The target is an acyl carrier protein from Streptomycetaceae, and the starting design is a helical minibinder of 93 residues.

Target sequence: MQPEFDEVEIRRLVTKQVESLTGTSAGEDDDLFDLGLTSANAALLSTWIEATFGVPVTMRTVFERPEIGLLVAAIAQPPGGGDRT

Starting design: PSARRRRRAEALDDYFELLERMAEMLSEPGPSPEEKTRQFREFLDEEMERARAAGDRELLRFVSDFDREFKKGRLDPELLGAAIRREVRRFRQ

The predicted pose of the binder on its target:
Amino acid sequence: MQPEFDEVEIRRLVTKQVESLTGTSAGEDDDLFDLGLTSANAALLSTWIEATFGVPVTMRTVFERPEIGLLVAAIAQPPGGGDRT
Amino acid sequence: PSARRRRRAEALDDYFELLERMAEMLSEPGPSPEEKTRQFREFLDEEMERARAAGDRELLRFVSDFDREFKKGRLDPELLGAAIRREVRRFRQ
């Protein structure tokens, strides 16, 4: 069973983790690889997301959607139809 | 997404064989966490040399990211292995 997380808490935790991995402040729309996220960090970030929120985000998802806002949306509205409205 | 974002995702596909070797290495049971750590360091050193010998600067940069994070103590081989295995499985689908 996945714990229920509201979007504000998801954004807070993801932002903190990204800033820890990159060593820089990260805005919601910043490209994380431009801020210094590495391929190794992307792999770790995806694992951390699944461990924390129970949502199976892959390394590829981080590469394709390298913004905090996009990752938060994917976590809050997992694939399978919730985000199409 | 930008052309640069698509290029990064395509590079991930291009390096599937490297990821497959990494997943296999990280999945092997070792006699201790210390030995697994040593084996992973040796794996990274070998892959960086392979990329240098091939003159493949992009591959070298890709592997060097793992080496840099590993030397900082930020890469747990077991967590990394889980992530890489999941990515390898998705390539096959």
């Amino acid at each position: 069973m996945q714990p229920e997380f509201d979007e504000v808490e998801i954004r807070r935790l993801v932002t903190k983790q990204v800033e820890s991995l990159t060593g820089t402040s990260a805005g919601e729309d910043d490209d994380l690889f431009d801020l210094g996220l590495t391929s190794a960090n992307a792999a770790l970030l995806s694992t951390w997301i699944e461990a924390t929120f129970g949502v199976p985000v892959t390394m590829r998802t981080v590469f394709e959607r390298p913004e905090i806002g996009l990752l938060v949306a994917a976590i809050a509205q997992p694939p399978g139809g919730g985000d199409r409205t | 997404p930008s052309a640069r974002r698509r290029r990064r995702a395509e590079a991930l596909d291009d390096y599937f064989e490297l990821l497959e070797r990494m997943a296999e290495m990280l999945s092997e049971p070792g006699p201790s966490p210390e030995e697994k750590t040593r084996q992973f360091r040796e794996f990274l050193d070998e892959e960086m040399e392979r990329a240098r010998a091939a003159g493949d600067r992009e591959l070298l940069r890709f592997v060097s990211d793992f080496d840099r994070e590993f030397k900082k103590g930020r890469l747990d081989p077991e967590l990394l292995g889980a992530a890489i295995r999941r990515e390898v499985r998705r390539f096959r689908q």

All structures and binding outcomes here are computed, with no affinity measurements behind them.

In binder helix 1, Arg4, Arg5 and Arg8 form salt bridges to the target's acidic patch of Asp31, Asp34 and Glu67, while Leu12 rests against target Met59, Arg60 and Phe63. Helix 3 covers target Thr38 to Ala40. Helix 4 lies across target Ala43 and Thr58, with its Arg86 pairing with target Glu50.

## Design 1

Mutating Arg68 to Ala (helix 3) and Arg86 to Asn (helix 4) leaves predicted binding about the same. Arg68 only grazed target Thr38. Asn86 gives up the salt bridge to target Glu50 and a hydrogen bond to the Val57 backbone, but binder Glu87 now pairs with target Arg60, perhaps compensating. Neither mutation is kept.

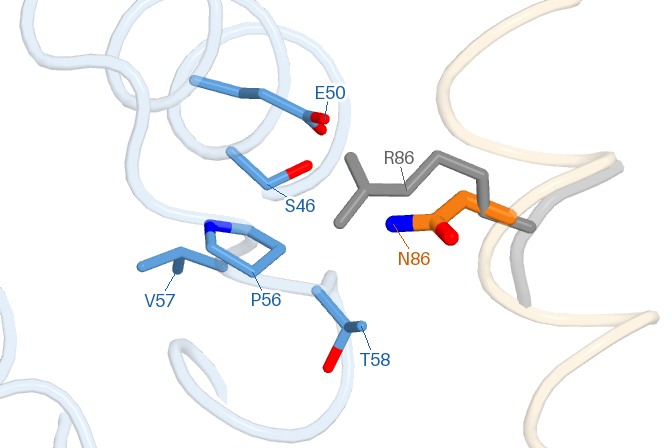
Arg86 to Asn near target Glu50 and Val57, with the old side chain gray, the new one orange and target residues blue. Only one of the repeated predictions is pictured each time, with dashes for its possible hydrogen bonds; the discussion ignores those that don't recur across predictions.

## Design 2

Asp65 to Asn (helix 3) with Arg86 to Asn is predicted to bind worse. Asp65 lay against target Thr38, and the variant cannot be placed reliably. Asn86 was tolerated before, which casts suspicion on Asn65, though it is not tested alone.

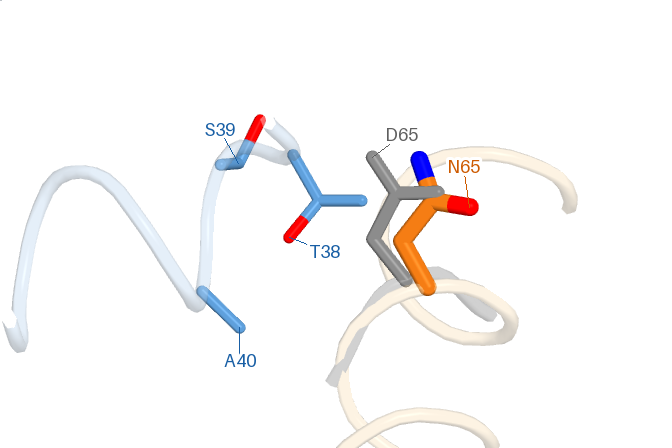
Asp65 to Asn, overlaid on the earlier pose beside target Thr38, Ser39 and Ala40.

## Design 3

Leu12 to Val (helix 1) with Glu87 to Lys (helix 4) scores far below the running best. The binding mode becomes uncertain. Valine may be too short to span target Met59, Arg60 and Phe63, and lysine brings positive charge near Arg60, whose backbone Glu87 hydrogen-bonded.

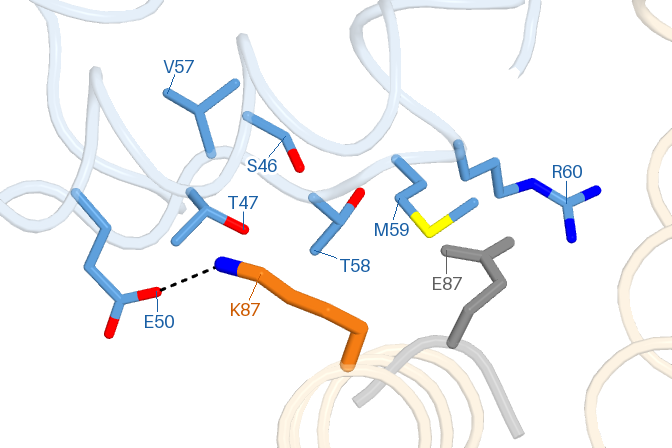
Glu87 to Lys, with target Thr58, Met59 and Arg60.

## Design 4

Glu69 to Arg (helix 3) plus Glu87 to Asn is computed to be strongly unfavorable. The glutamates touched target Ala40 and Met59 respectively, and no dependable arrangement emerges without them. Either change could be responsible.

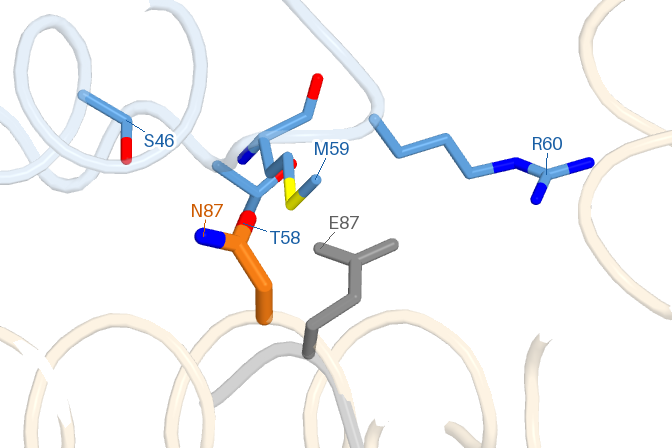
Glu87 to Asn, superimposed on the earlier pose near target Thr58, Met59 and Arg60.

## Design 5

With Arg68 to Asp and Ala83 to Leu (helix 4), predicted affinity is essentially unchanged. Leu83 extends alanine's contact with target Ala43 to Ser46, Thr47 and Met59, while Asp68 stays clear. Binder Leu12 loses Met59 and Arg5 loses some packing, possibly cancelling the gain. The starting design remains the running best.

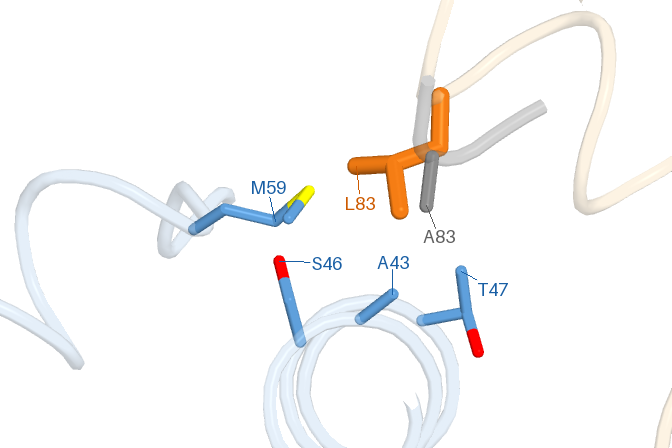
Ala83 to Leu among target Ala43, Ser46, Thr47 and Met59.

## Design 6

Ala9 to Phe (helix 1) together with Glu69 to Gln is expected to reduce affinity. Ala9 sat against target Glu64 and Glu69 against Ala40. The new complex is too uncertain to show whether the bulky ring or the lost charge matters.

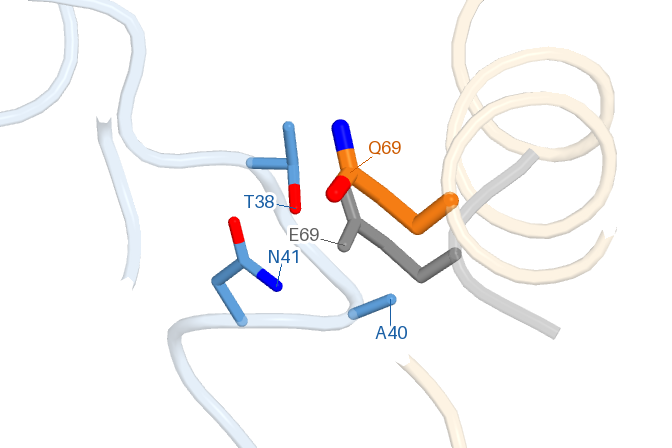
Glu69 to Gln beside target Thr38, Ala40 and Asn41.

## Design 7

Phe66 to Leu, in helix 3, is predicted to bind better. Leucine keeps target Ala40 but releases Ser39. Binder Tyr15 now reaches target Ser39 and Phe63, and Leu19 reaches Met59, although Arg5 and Glu69 lose some packing. The smaller side chain may let that stretch of helix 1 settle closer. This becomes the running best.

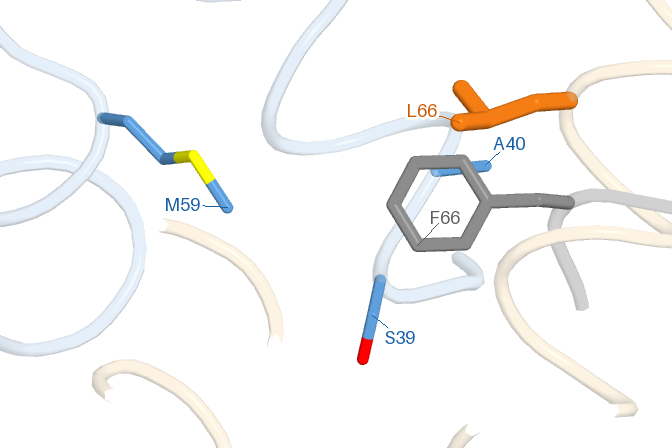
Phe66 to Leu, with target Ser39, Ala40 and Met59.

## Design 8

Ala9 to Leu with Phe91 to His (helix 4) scores above the running best. Neither position held a lasting contact in that design. Leu9 now lies against target Phe63 and Glu64, while His91 only brushes Arg60. The added hydrophobic packing is the likelier cause, though the pair is not separated. Both are carried forward.

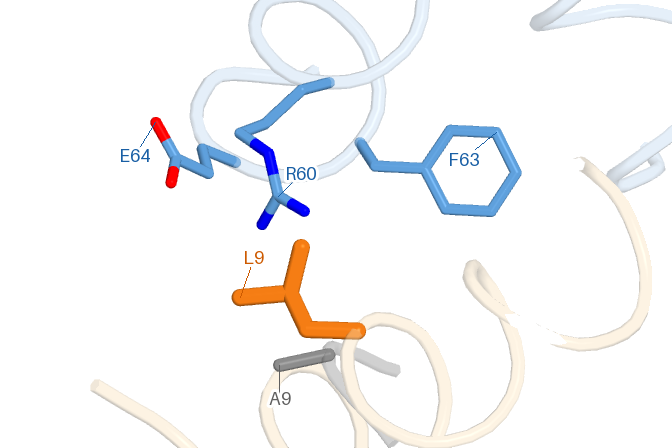
Ala9 to Leu next to target Arg60, Phe63 and Glu64.

## Design 9

Predicted binding is much weaker after Phe62 to Leu, in helix 3. The ring covered target Ser39 and Ala40, and without it the model finds no reliable placement. A broad aromatic face probably suits these small residues, and leucine may leave a gap.

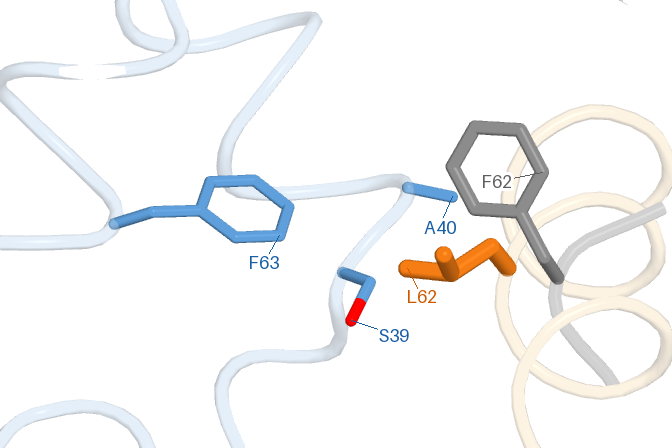
Phe62 to Leu, laid onto the earlier pose by target Ser39, Ala40 and Phe63.

## Design 10

Leu19 to Ser (helix 1) and Arg86 to His are together expected to reduce affinity sharply. The variant's position is unresolved. Serine removes hydrophobic cover from target Met59, and histidine is a poor substitute in the Glu50 salt bridge. Since Design 1 tolerated losing that bridge, Leu19 may be the greater loss.

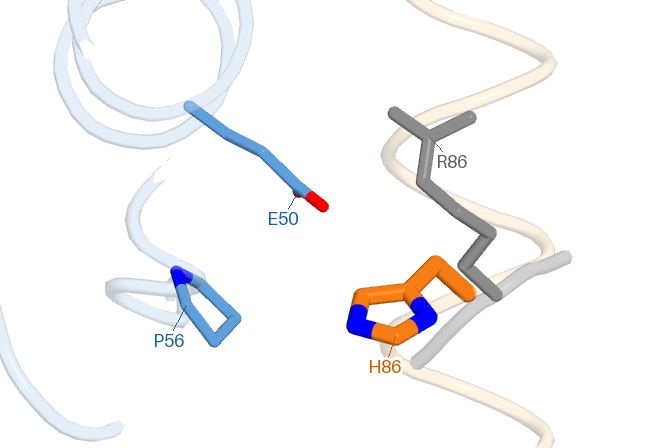
Arg86 to His, overlaid on the earlier pose near target Glu50 and Pro56.

## Design 11

Leu79 to Glu and Ala83 to Phe, both in helix 4, are computed to be favorable. Position 79 skims target Thr47 before and after. Ala83 was touching Thr47, whereas the phenyl ring spreads over Ser46, Thr47 and Glu50, plausibly explaining the gain. Both mutations join the running best.

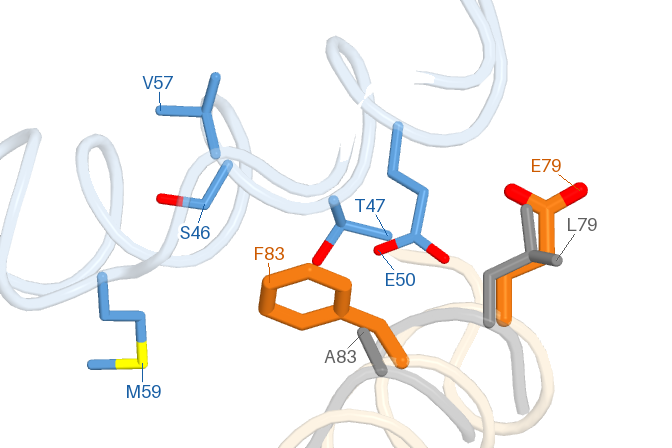
Ala83 to Phe and Leu79 to Glu, with target Ser46, Thr47 and Glu50.

## Design 12

Glu24 to Ala (helix 1) with Gln39 to Arg (helix 2) scores level with the running best. Neither position engages the target before or after, consistent with the neutral result. The mutations are not retained.

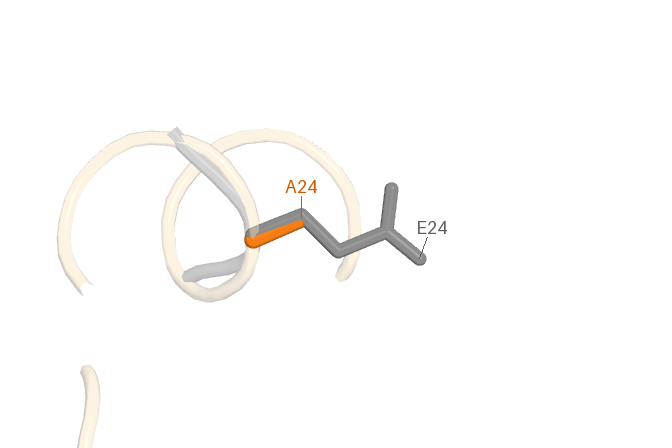
Glu24 to Ala, with no target residue near enough to draw.

## Design 13

Arg5 to Thr and Leu19 to Ile, both in helix 1, are predicted to bind far worse. Thr5 loses arginine's hydrogen bond to the target Glu64 backbone and just reaches Phe63. Ile19 still meets Met59. Binder Phe83 also loses target Ser46 and Glu87 loses Thr58, suggesting a shift that spreads to helix 4.

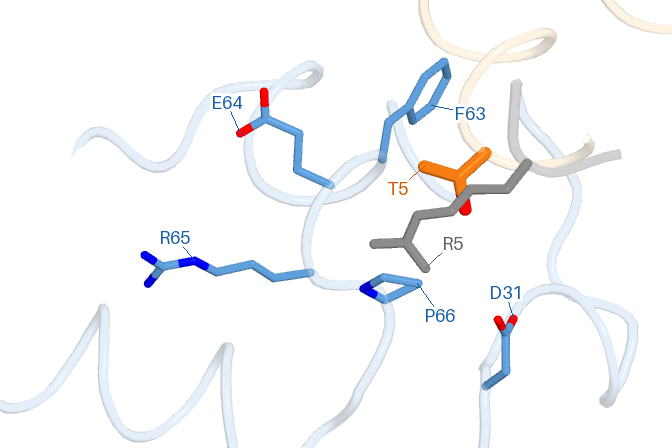
Arg5 to Thr near target Asp31, Phe63 and Glu64.

## Design 14

Arg90 to Glu, in helix 4, is computed to be highly unfavorable. Arg90 formed a salt bridge with target Glu50 and leaned on Pro56. Glutamate hardly reaches Pro56 and probably repels Glu50. A new hydrogen bond from binder Glu87 to the target Met59 backbone does not compensate.

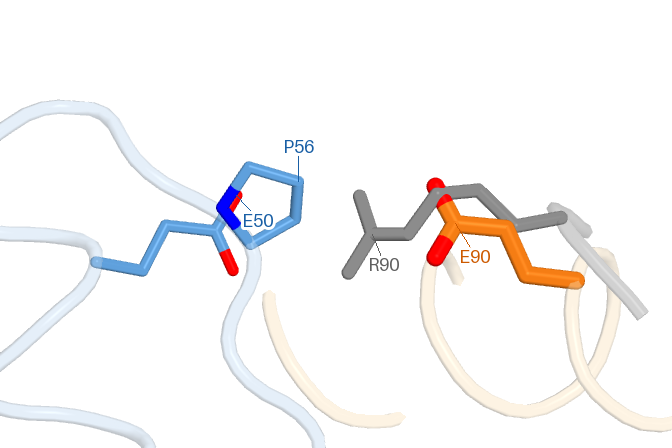
Arg90 to Glu beside target Glu50 and Pro56.

## Design 15

Leu66 to Phe with Arg90 to Ala gives much weaker predicted binding. Phe66 still touches target Ala40, but Ala90 abandons Glu50 and Pro56. Binder Arg5 and Arg8 regain salt bridges, while Arg74 loses its hydrogen bond to target Ser20 and Phe83 loses Glu50. Designs 7 and 14 suggest that both mutations contribute.

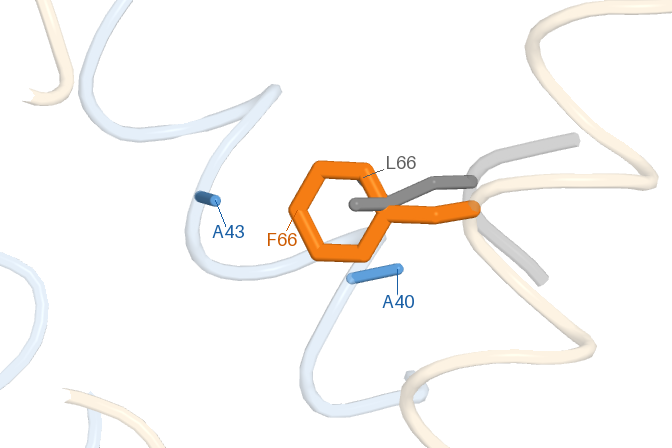
Leu66 to Phe, with target Ala40 and Ala43.

## Design 16

Leu75 to Ile (the loop before helix 4) with Phe83 to Trp scores far below the running best. Ile75 preserves the contact with target Leu44. Trp83 keeps Thr47 but trades Ser46 and Glu50 for Met59, so the larger ring may fit this surface poorly.

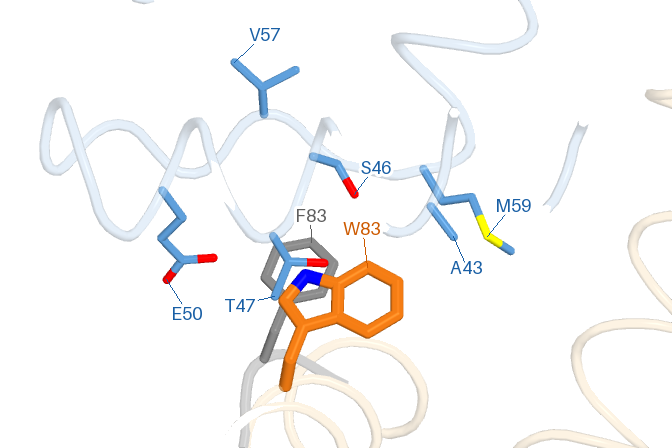
Phe83 to Trp among target Ser46, Thr47, Glu50 and Met59.

## Design 17

Leu12 to Lys plus Phe83 to Ile is expected to reduce affinity greatly. No trustworthy binding mode remains. Lysine puts a charge against target Met59 and Phe63, next to positive Arg60, while isoleucine lacks the flat ring that covered Ser46, Thr47 and Glu50. Either could disrupt the interface.

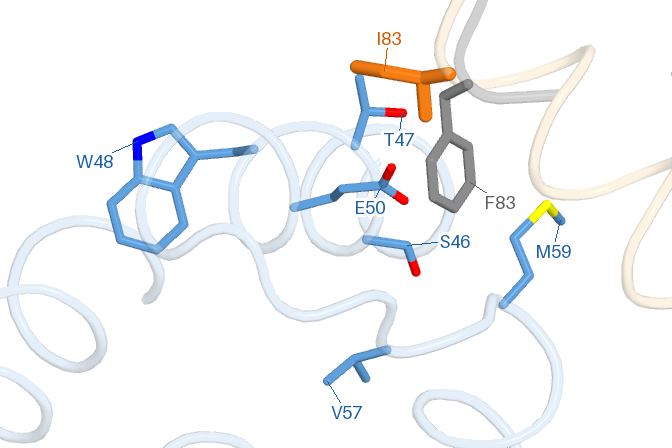
Phe83 to Ile, superimposed on the earlier pose by target Ser46, Thr47 and Glu50.

## Design 18

Ala3 to Pro and Ala11 to Met, both in helix 1, are predicted to bind better. Neither position has a persistent target contact before or after, so the contacts do not explain the gain. This design becomes the running best.

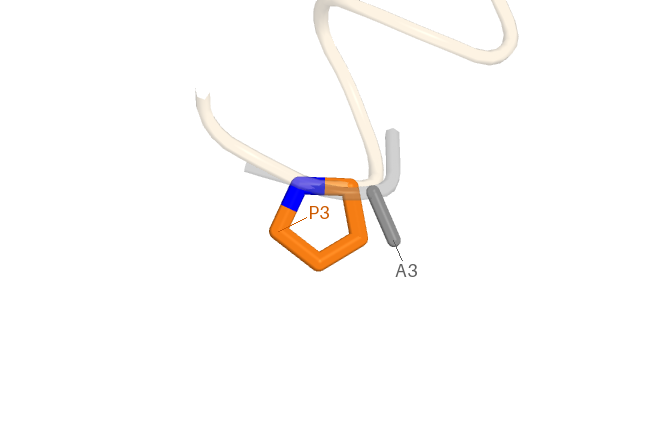
Ala3 to Pro, with no target residue within drawing range.

## Design 19

Predicted binding is far weaker with Leu80 to Ser and Phe83 to Gln, both in helix 4. Ser80 loses light contacts with target Ala43, Leu44 and Thr47, and Gln83 retains only Thr47. Binder Leu19 and Glu79 also lose packing, while Glu87 gains a hydrogen bond to target Ser46. The loss of hydrophobic surface probably outweighs that bond.

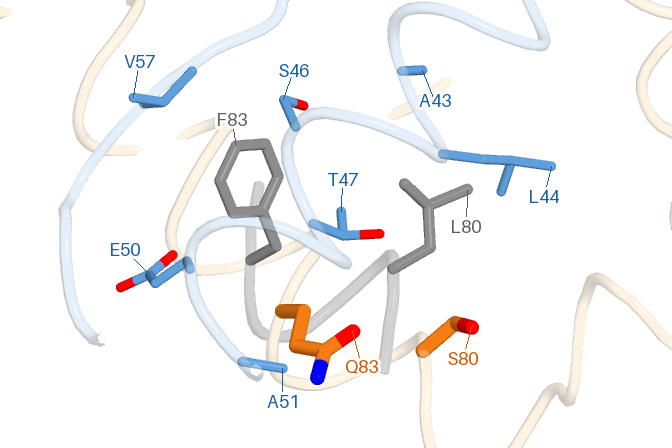
Phe83 to Gln and Leu80 to Ser, with target Ala43, Leu44, Ser46, Thr47 and Glu50.

## The best design

Design 18 is the overall best, with a confidently modelled interface and far stronger predicted binding than the start. It carries Pro3, Leu9, Met11, Leu66, Glu79, Phe83 and His91.

Final sequence: PSPRRRRRLEMLDDYFELLERMAEMLSEPGPSPEEKTRQFREFLDEEMERARAAGDRELLRFVSDLDREFKKGRLDPEELGAFIRREVRRHRQ

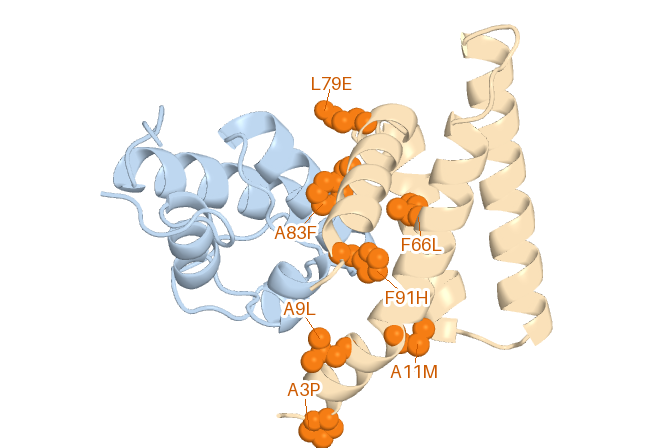
The final complex, with the target pale blue, the binder pale orange and side chains that differ from the start as orange spheres.

## What this target wants

The predictions favor hydrophobic cover over target Met59 and Phe63, supplied by binder Leu9, Leu12, Tyr15, Phe16 and Leu19. Over target Ser39 and Ala40 they favor an aromatic ring at binder position 62 beside a smaller leucine at 66. Phenylalanine at 83 appears to suit target Ser46, Thr47 and Glu50, although it was only tested alongside other changes.

Around this core, the predictions favor arginine at binder position 90, facing target Glu50 and Pro56. Binder Arg86 also pairs with Glu50 but looks more dispensable, and Arg4 pairs with target Asp34.

The clearest changes to avoid, each tested alone, are leucine at 62, phenylalanine at 66 and glutamate at 90. Paired mutations also argue, less firmly, against shortening Arg5, shrinking or charging Leu12, making Leu19 or Leu80 polar, replacing Asp65, Glu69 or Glu87, and exchanging Phe83 for tryptophan, isoleucine or glutamine.